# Reshaping a nanobody interface against UreE

The starting design was a 120-residue nanobody (VHH) modelled against urease accessory protein UreE from Alphaproteobacteria, possibly a single domain of that protein. All structures and binding effects described here were predicted by computation, with no experimental measurements.

Target sequence: MRRAIAHAKNGDWPTSKAMDGVTLDYDARHRRRYRLRTNGGEDVLLDLAEAVAMADGDGLRLDDNHWLSVQAGQENLIEITADNFEHLTRIAWHLGNRHLPAAISADRILIRPDHVIESMVIGLDGSIHPVTEPFQPEYGAYHEHRHSPSSSTS

Starting nanobody: QVQLQESGGGLVQAGGSLRLSCAASGSTSGIASTDWDRQAPGKQRELVATIFSDGSTYYADSVKGRFTISRDNAKNTVYLQMNSLKPEDTAVYYCNAEKGPRPGVYADYWGQGTQVTVSS

This is the structural model for those sequences.
Amino acid sequence: MRRAIAHAKNGDWPTSKAMDGVTLDYDARHRRRYRLRTNGGEDVLLDLAEAVAMADGDGLRLDDNHWLSVQAGQENLIEITADNFEHLTRIAWHLGNRHLPAAISADRILIRPDHVIESMVIGLDGSIHPVTEPFQPEYGAYHEHRHSPSSSTS
Amino acid sequence: QVQLQESGGGLVQAGGSLRLSCAASGSTSGIASTDWDRQAPGKQRELVATIFSDGSTYYADSVKGRFTISRDNAKNTVYLQMNSLKPEDTAVYYCNAEKGPRPGVYADYWGQGTQVTVSS
């Protein structure tokens, strides 16, 4: 079984050299150890030295120096809409206070299903609707300036 | 918040067997995978075997057919059965768990290591 041993961000690897792709949901894109199935049907072990946040368009380098492209997979999400931009902006602020990943656009917000957060959104007079789409959420403005992205290690 | 304790290392003759244990304590929910890694003197640490939460496994080519990883959920313990040991298997063996309390939030936890020495 070949091993994916290095990660490169989109723009930092030769995308024309991708021999295959791998389609990963949000959770799988945060793993350090994971059994991948490539889009071509090959089993590959994800074996990174440290955890990374893989995004759509990133590359994984194999132990034989070939490349896999990373594609964000379809997953069950909740679409949040509101009466107007100001209302949607207030909802986004409340979501941000909870450190939850959210994909934010001008006309909607996407989150992963969470009954507590869904109830909060309804209580703020937001509308929710289940959708199936790729999930690439926002990170906080100071995300890369913090020493530890996970307090569970301490 | 999870603690890993390895045991079962020691000195063994080539062709012999050892069983390593990795006991997990503390907050053990959300363990997505448990590994055995090894590091010989002057070498980089290498992955030996992995067991995932769904029970699927991985083995390095150097240990396939000789080593078996298994899990006892009642004891929160992962085992590495090492058979047909070779001098090249001499290393410190580390237990590692990847744990996530929620999707997209993962951290690694490491044990202190246990020495395995295989004499010829």

Numbering runs sequentially along each chain, without an antibody scheme. Target residues are always labelled as such; all others belong to the nanobody.

The nanobody sat over an arginine-rich stretch, target R31, R32 and R33, and met it with the acidic side chains of D35 in CDR1, D37 in the framework, and E98 and D108 in CDR3. In CDR2, F52 and Y58 rested against target L45 and neighbouring strand residues. Further along CDR3, G104 and Y106 hydrogen-bonded to target D27 on a helix. Each trial modified the current lead, the best design up to that point.

## Trial 1: T57Y/Y106R/A107V

T57Y/Y106R/A107V underperformed the starting design in silico by a wide margin and was discarded. T57 had made a backbone hydrogen bond with target R35, while A107 had no stable contact. Y106 had bonded to target D27 and lain against target H30 and R31, so arginine there may have brought unwelcome charge near R31. The variant could not be placed reliably, which left this explanation tentative.

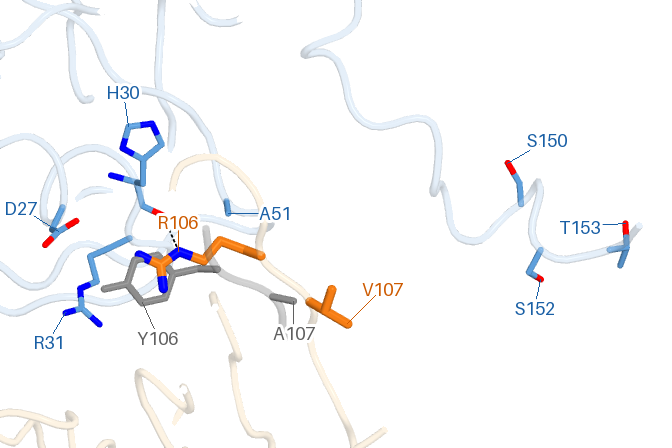
Y106R and A107V near target D27, H30 and R31, with old side chains in gray, new ones in orange and target residues in blue. Each close-up shows one of several predicted models, with close polar atoms joined by dashes; some don't hold up in repeat predictions, and the text doesn't count them.

## Trial 2: D35Y/S53D/E98W

D35Y/S53D/E98W was predicted to be beneficial and became the current lead. D35 had formed salt bridges with target R32 and R33, and E98 with target R31. In their place, Y35 lay against target R33 and W98 against target R31. Aromatic rings can suit arginine, whose flat, charged end stacks well on them.

The pose also shifted. L47 and F52 left target R33, and F52 exchanged target Y34 for target R35. The new D53 only grazed target R35, but D54 gained a salt bridge to it and S56 a hydrogen bond. The gain could not be assigned to any single substitution.

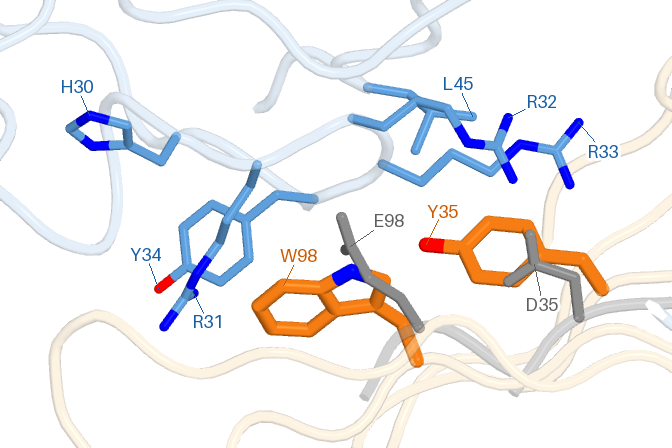
E98W and D35Y beside target R31, R32, R33 and Y34.

## Trial 3: Y35D/F52E/R102L

Y35D/F52E/R102L ranked far worse than the current lead, which was retained. No dependable binding pose emerged. The substitutions removed the Y35 ring from target R33 and the F52 ring from target M1, R35 and L45; R102 had no regular partner. Aspartate at 35 had been accommodated in the starting design, so a likelier problem was glutamate facing the nonpolar target L45, or the loss of both rings together.

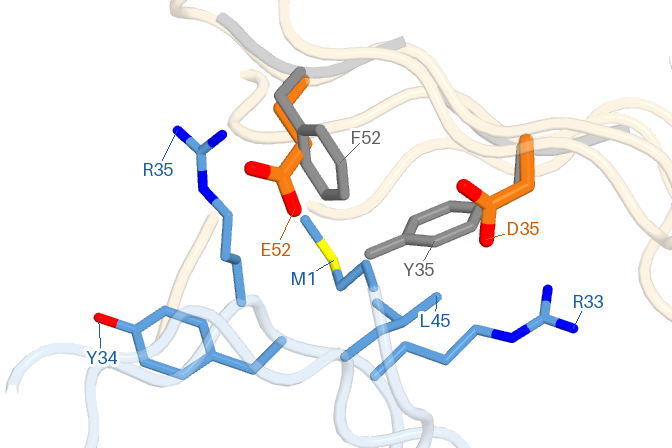
F52E and Y35D near target R33, R35 and L45, with the variant superposed on the earlier pose.

## Trial 4: N96H/Y106I/D108P

The CDR3 combination N96H/Y106I/D108P was predicted to be strongly deleterious and was dropped. In the lead, N96 hydrogen-bonded to target R33 and D108 paired with target R32, while Y106 only brushed target H30 and a few other residues. Proline removed a charge and may have constrained the base of the loop, but the variant's placement was too uncertain to tell.

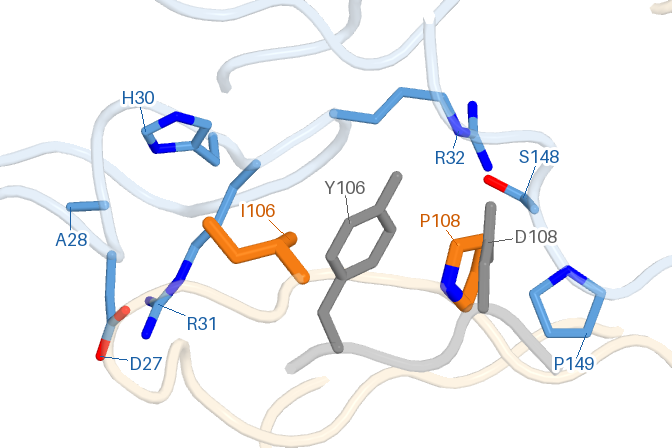
Y106I and D108P near target H30, R31 and R32, with the variant overlaid on the earlier pose.

## Trial 5: N96Y/G100Q/Y106T

N96Y/G100Q/Y106T outperformed the current lead in silico and replaced it. Y96 traded the asparagine's hydrogen bond for ring contact with target R33. Where glycine had made no lasting contact, Q100 hydrogen-bonded to target R31 and to the backbone of target D27, as an amide able to both donate and accept can do. The smaller T106 bonded to the backbone of target H30.

Elsewhere, L47 returned to target R33, and W98 gained contact with target Y34 and a hydrogen bond to the backbone of target R33. D108 lost its salt bridge with target R32, a loss the closer fit apparently outweighed.

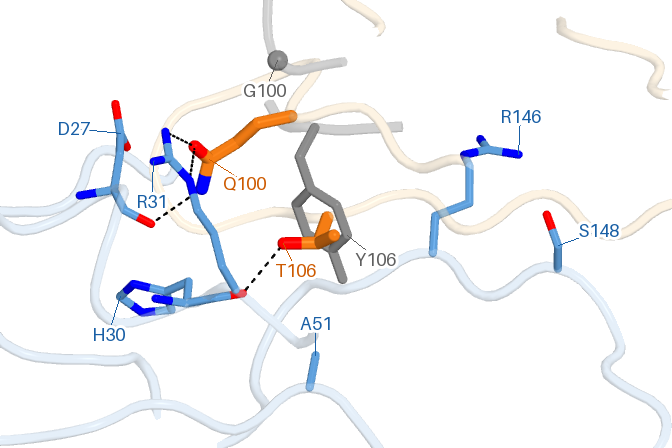
Y106T and G100Q beside target D27, H30 and R31.

## Trial 6: Y35W/Y96Q/T106M

With Y35W/Y96Q/T106M, the design ranked much worse, and the trial 5 lead stayed. W35 touched target R33 and L45, Q96 hydrogen-bonded to target R33 in place of ring contact, and M106 lay along target H30 and R31 without threonine's backbone bond. D108 regained its salt bridge with target R32.

However, L47 lost target R33, W98 lost its bond to that residue's backbone, and Y58 lost a hydrogen bond to target R3. The new contacts seemed to come at the expense of the surrounding fit.

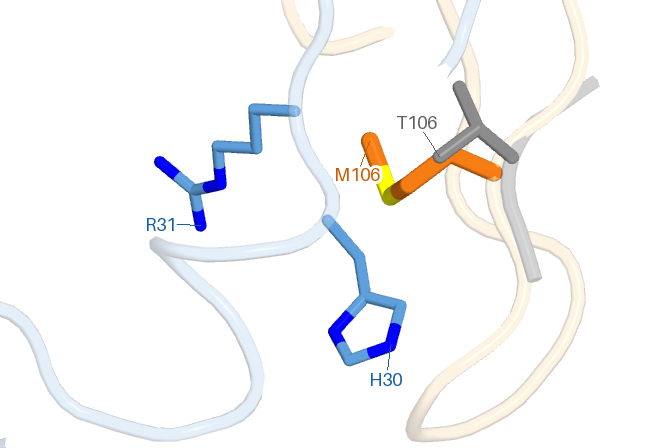
T106M beside target H30 and R31.

## Trial 7: Y35F/F52V/Y96R

Y35F/F52V/Y96R underperformed heavily in silico and was not kept. The model found no convincing arrangement for the complex. Y35 and Y96 had both flanked target R33; phenylalanine removed a hydroxyl from the first, and arginine put a like charge at the second. Valine also offered less surface than F52 to target R35 and L45. Repulsion and lost packing were both plausible causes.

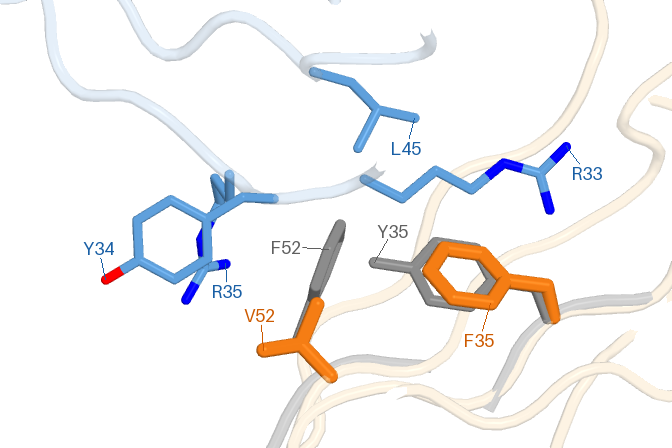
F52V and Y35F near target R33, R35 and L45, with the variant mapped onto the earlier pose.

## Trial 8: Y96F/Q100S/G104E

A large deleterious effect was predicted for Y96F/Q100S/G104E, so the lead was unchanged. F96 kept the ring that had met target R33, but serine was probably too short to span target D27 and R31 as Q100 had. G104 had bonded to target D27 through its backbone, and glutamate added bulk and negative charge near that acid. Without a trustworthy pose, these effects could not be separated.

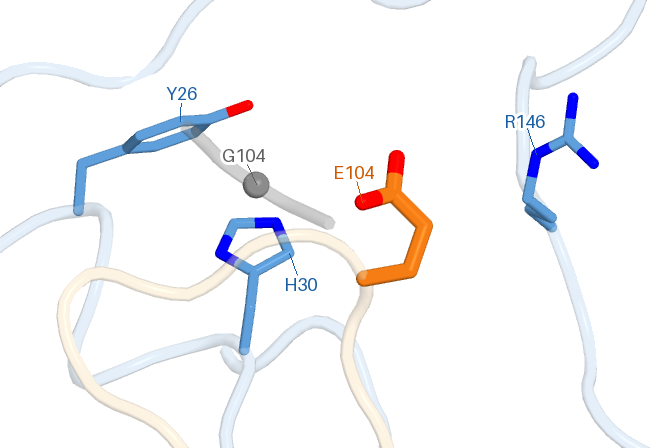
G104E near target Y26, H30 and R146, with the variant superposed on the earlier pose.

## Trial 9: Y35E/S56W/Q100K

Y35E/S56W/Q100K ranked far below the current lead and was set aside. Its binding mode was unresolved. Glutamate offered target R33 an opposite charge but removed the Y35 ring. Tryptophan replaced the small hydroxyl through which S56 had bonded to target R35, and lysine, unlike Q100, could not accept a hydrogen bond from target R31.

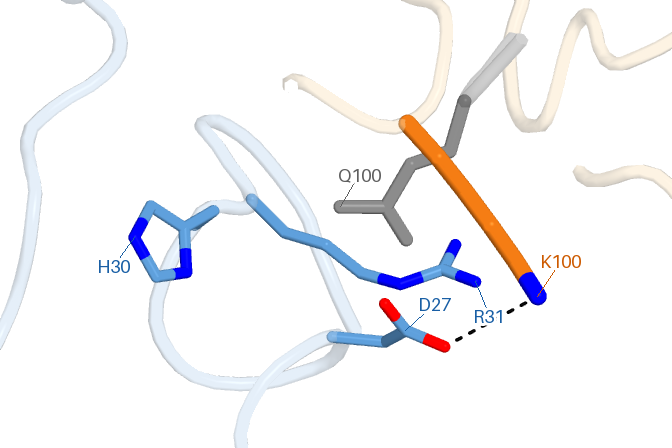
Q100K near target D27, H30 and R31.

## Trial 10: W98Y/T106A/D108G

W98Y/T106A/D108G was predicted to be highly deleterious and was not carried forward. W98 had lain against target R31 and Y34 while bonding to the backbone of target R33, a combination that tyrosine might not reproduce. Alanine lacked the hydroxyl of T106, which had bonded to target H30. D108 had been only marginally in contact, though glycine may have loosened the loop. The variant's position on the target remained uncertain.

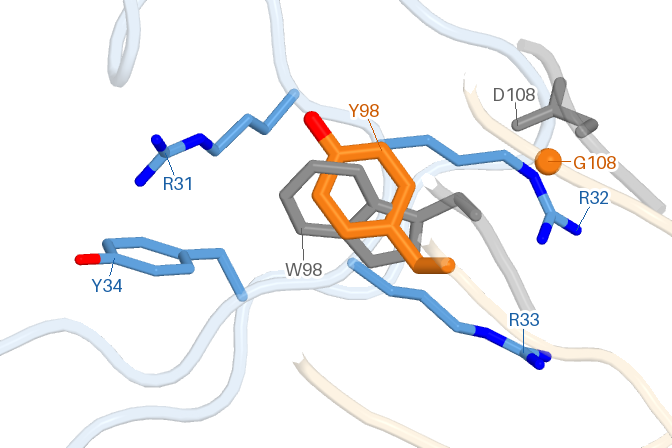
W98Y and D108G near target R31, R32, R33 and Y34, with the variant overlaid on the earlier pose.

## Trial 11: Y35D/F52E/D53Q

The lead also stood after Y35D/F52E/D53Q, which ranked far worse. D53 had only skimmed target R35, whereas Y35 had covered target R33, and F52 target R35 and L45. As in trial 3, exchanging both rings for acids gave no credible pose, suggesting that opposite charge alone was a poor substitute for their packing.

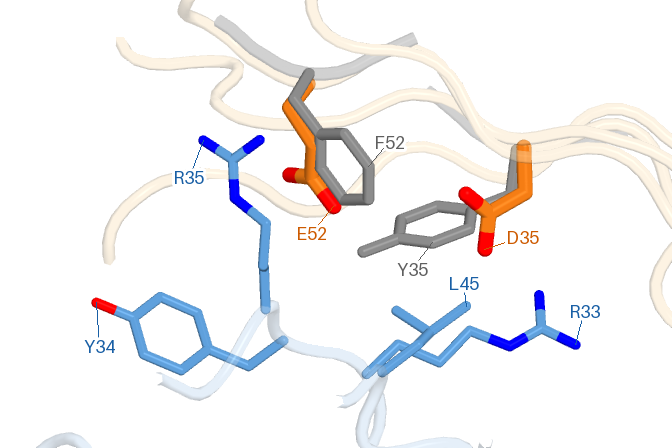
F52E and Y35D near target R33, Y34, R35 and L45, with the variant placed in the earlier pose.

## Trial 12: Y35D/Q100F/V105R

In silico, Y35D/Q100F/V105R greatly underperformed the current lead and was rejected. The complex could not be modelled with confidence. Target R33 again lost the neighbouring Y35 ring, and phenylalanine had no polar side-chain atoms to replace the bonds from Q100 to target D27 and R31. V105 had made no consistent contact, so its part was unclear.

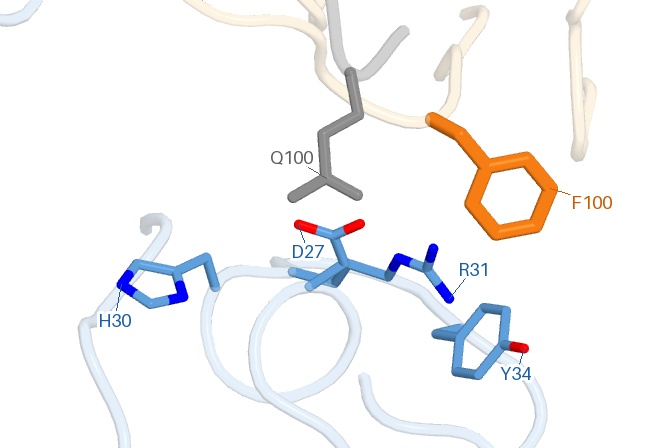
Q100F near target D27, H30, R31 and Y34, with the variant superposed on the earlier pose.

## Trial 13: F52M/Y58F/D108Y

F52M/Y58F/D108Y was predicted to be severely deleterious, leaving the lead in place. Methionine swapped the rigid F52 ring, which lay against target R35 and L45, for a flexible chain. F58 lacked the hydroxyl available to Y58 for bonding to target R3, and tyrosine added bulk where D108 had just reached target R32. Even conservative changes may have disturbed the CDR2 contacts, although no reliable pose was available to confirm this.

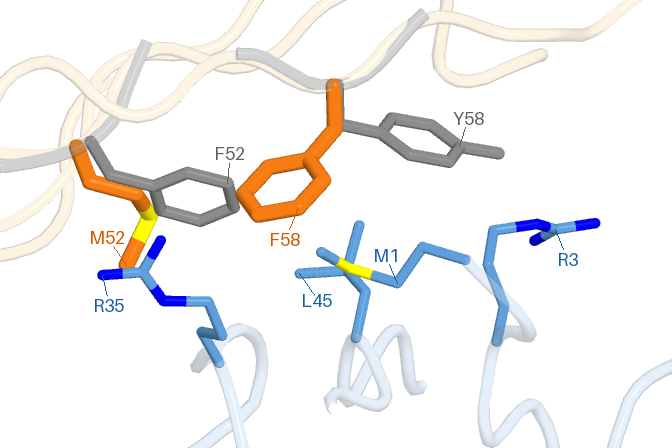
Y58F and F52M near target M1, R3, R35 and L45, with the variant overlaid on the earlier pose.

## Trial 14: P101N/R102G/V105R

P101N/R102G/V105R ranked better and became the current lead. None of the original CDR3 residues at these positions had held a stable target contact, and afterwards only G102 lightly touched target D27. Q100 and T106 lost their bonds to the backbones of target D27 and H30, and P103 lost contact with target Y26.

The contacts did not explain the improvement. Replacing a proline and adding a glycine may have let the loop relax. V105R had also appeared in trial 12, so it evidently neither ruled out nor guaranteed a gain.

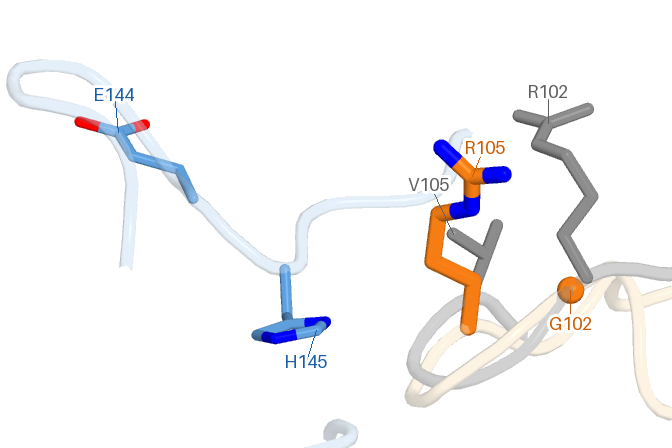
V105R and R102G, shown with target E144 and H145.

## Trial 15: Y35Q/Y96W/W98Y

Y35Q/Y96W/W98Y fell far short of the current lead in silico and was discarded. No well-defined pose was obtained. Glutamine removed one ring beside target R33, tryptophan enlarged the other, and tyrosine replaced the W98 ring system that had reached target R31 and Y34. Positions 96 and 98 both stayed aromatic, hinting that the size and arrangement of the rings mattered too.

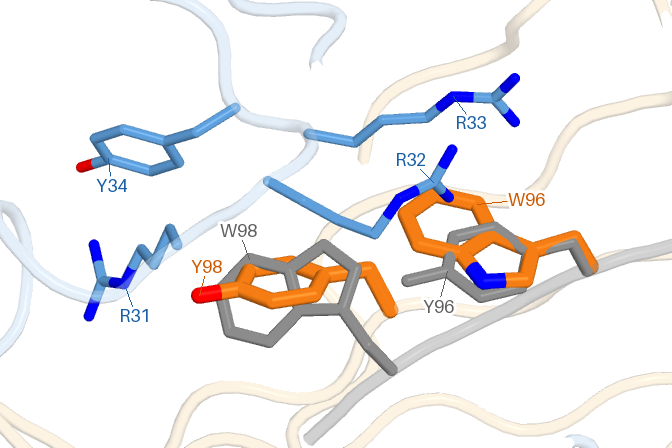
W98Y and Y96W near target R31, R32, R33 and Y34, with the variant mapped onto the earlier pose.

## Trial 16: Y58F/Y96K/G104D

For Y58F/Y96K/G104D the prediction was strongly deleterious, and the trial 14 lead was kept. Phenylalanine removed the Y58 hydroxyl near target R3. Lysine replaced the Y96 ring with a positive charge by target R33, and aspartate put a negative charge where the G104 backbone had bonded to target D27. Like-charge repulsion was a reasonable inference, though the variant's placement was unreliable.

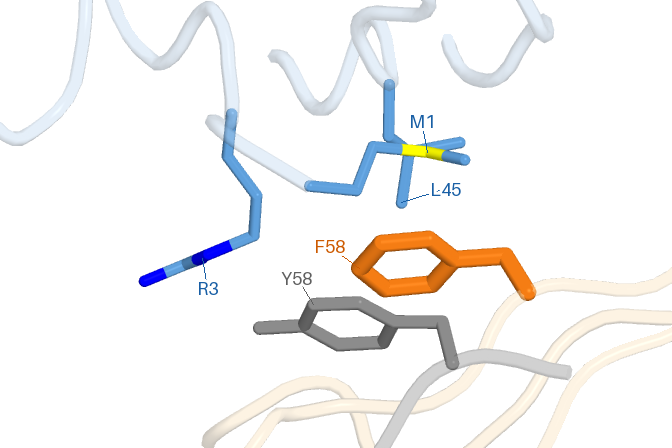
Y58F near target M1, R3 and L45.

## The final design and what the target favors

The best design overall came from trial 14 and carried D35Y/S53D/N96Y/E98W/G100Q/P101N/R102G/V105R/Y106T, accumulated in trials 2, 5 and 14. It ranked far better than the start, and its interface was predicted with confidence.

Final nanobody: QVQLQESGGGLVQAGGSLRLSCAASGSTSGIASTYWDRQAPGKQRELVATIFDDGSTYYADSVKGRFTISRDNAKNTVYLQMNSLKPEDTAVYYCYAWKQNGPGRTADYWGQGTQVTVSS

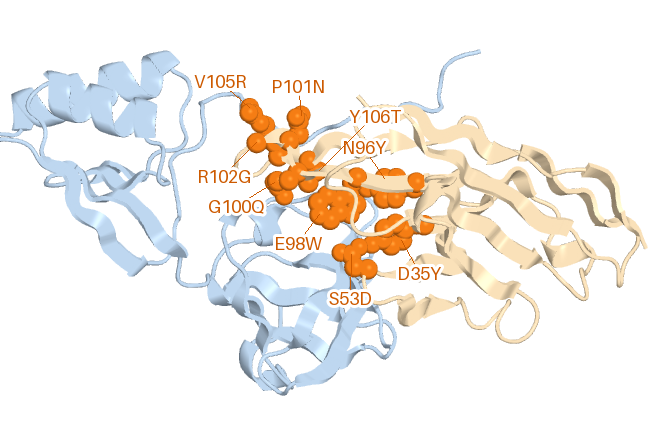
The whole final complex, with the target in pale blue, the nanobody in pale orange and side chains that differ from the start as orange spheres.

The predictions favored meeting this arginine-rich surface with aromatic rings supported by a few well-placed acids. Target R33 was central, surrounded by Y35, Y96 and L47 and paired with D37. W98 bonded to its backbone while covering target R31 and Y34. In CDR2, the favored design had aromatic F52 and Y58 over target L45, with Y58 also bonding to target R3, and acidic D54 and small, polar S56 holding target R35. Near the helix, it used the Q100 amide for target R31 and the backbone of G104 for target D27.

The predictions argued against trading these rings for acids or resizing them, placing positive charge at 96 or acids at 104, and removing the hydrogen-bonding groups at 58 and 100. Positions 101, 102 and 105, largely clear of the target, had more room for change. Because substitutions were always tested together, these preferences are best supported as combinations.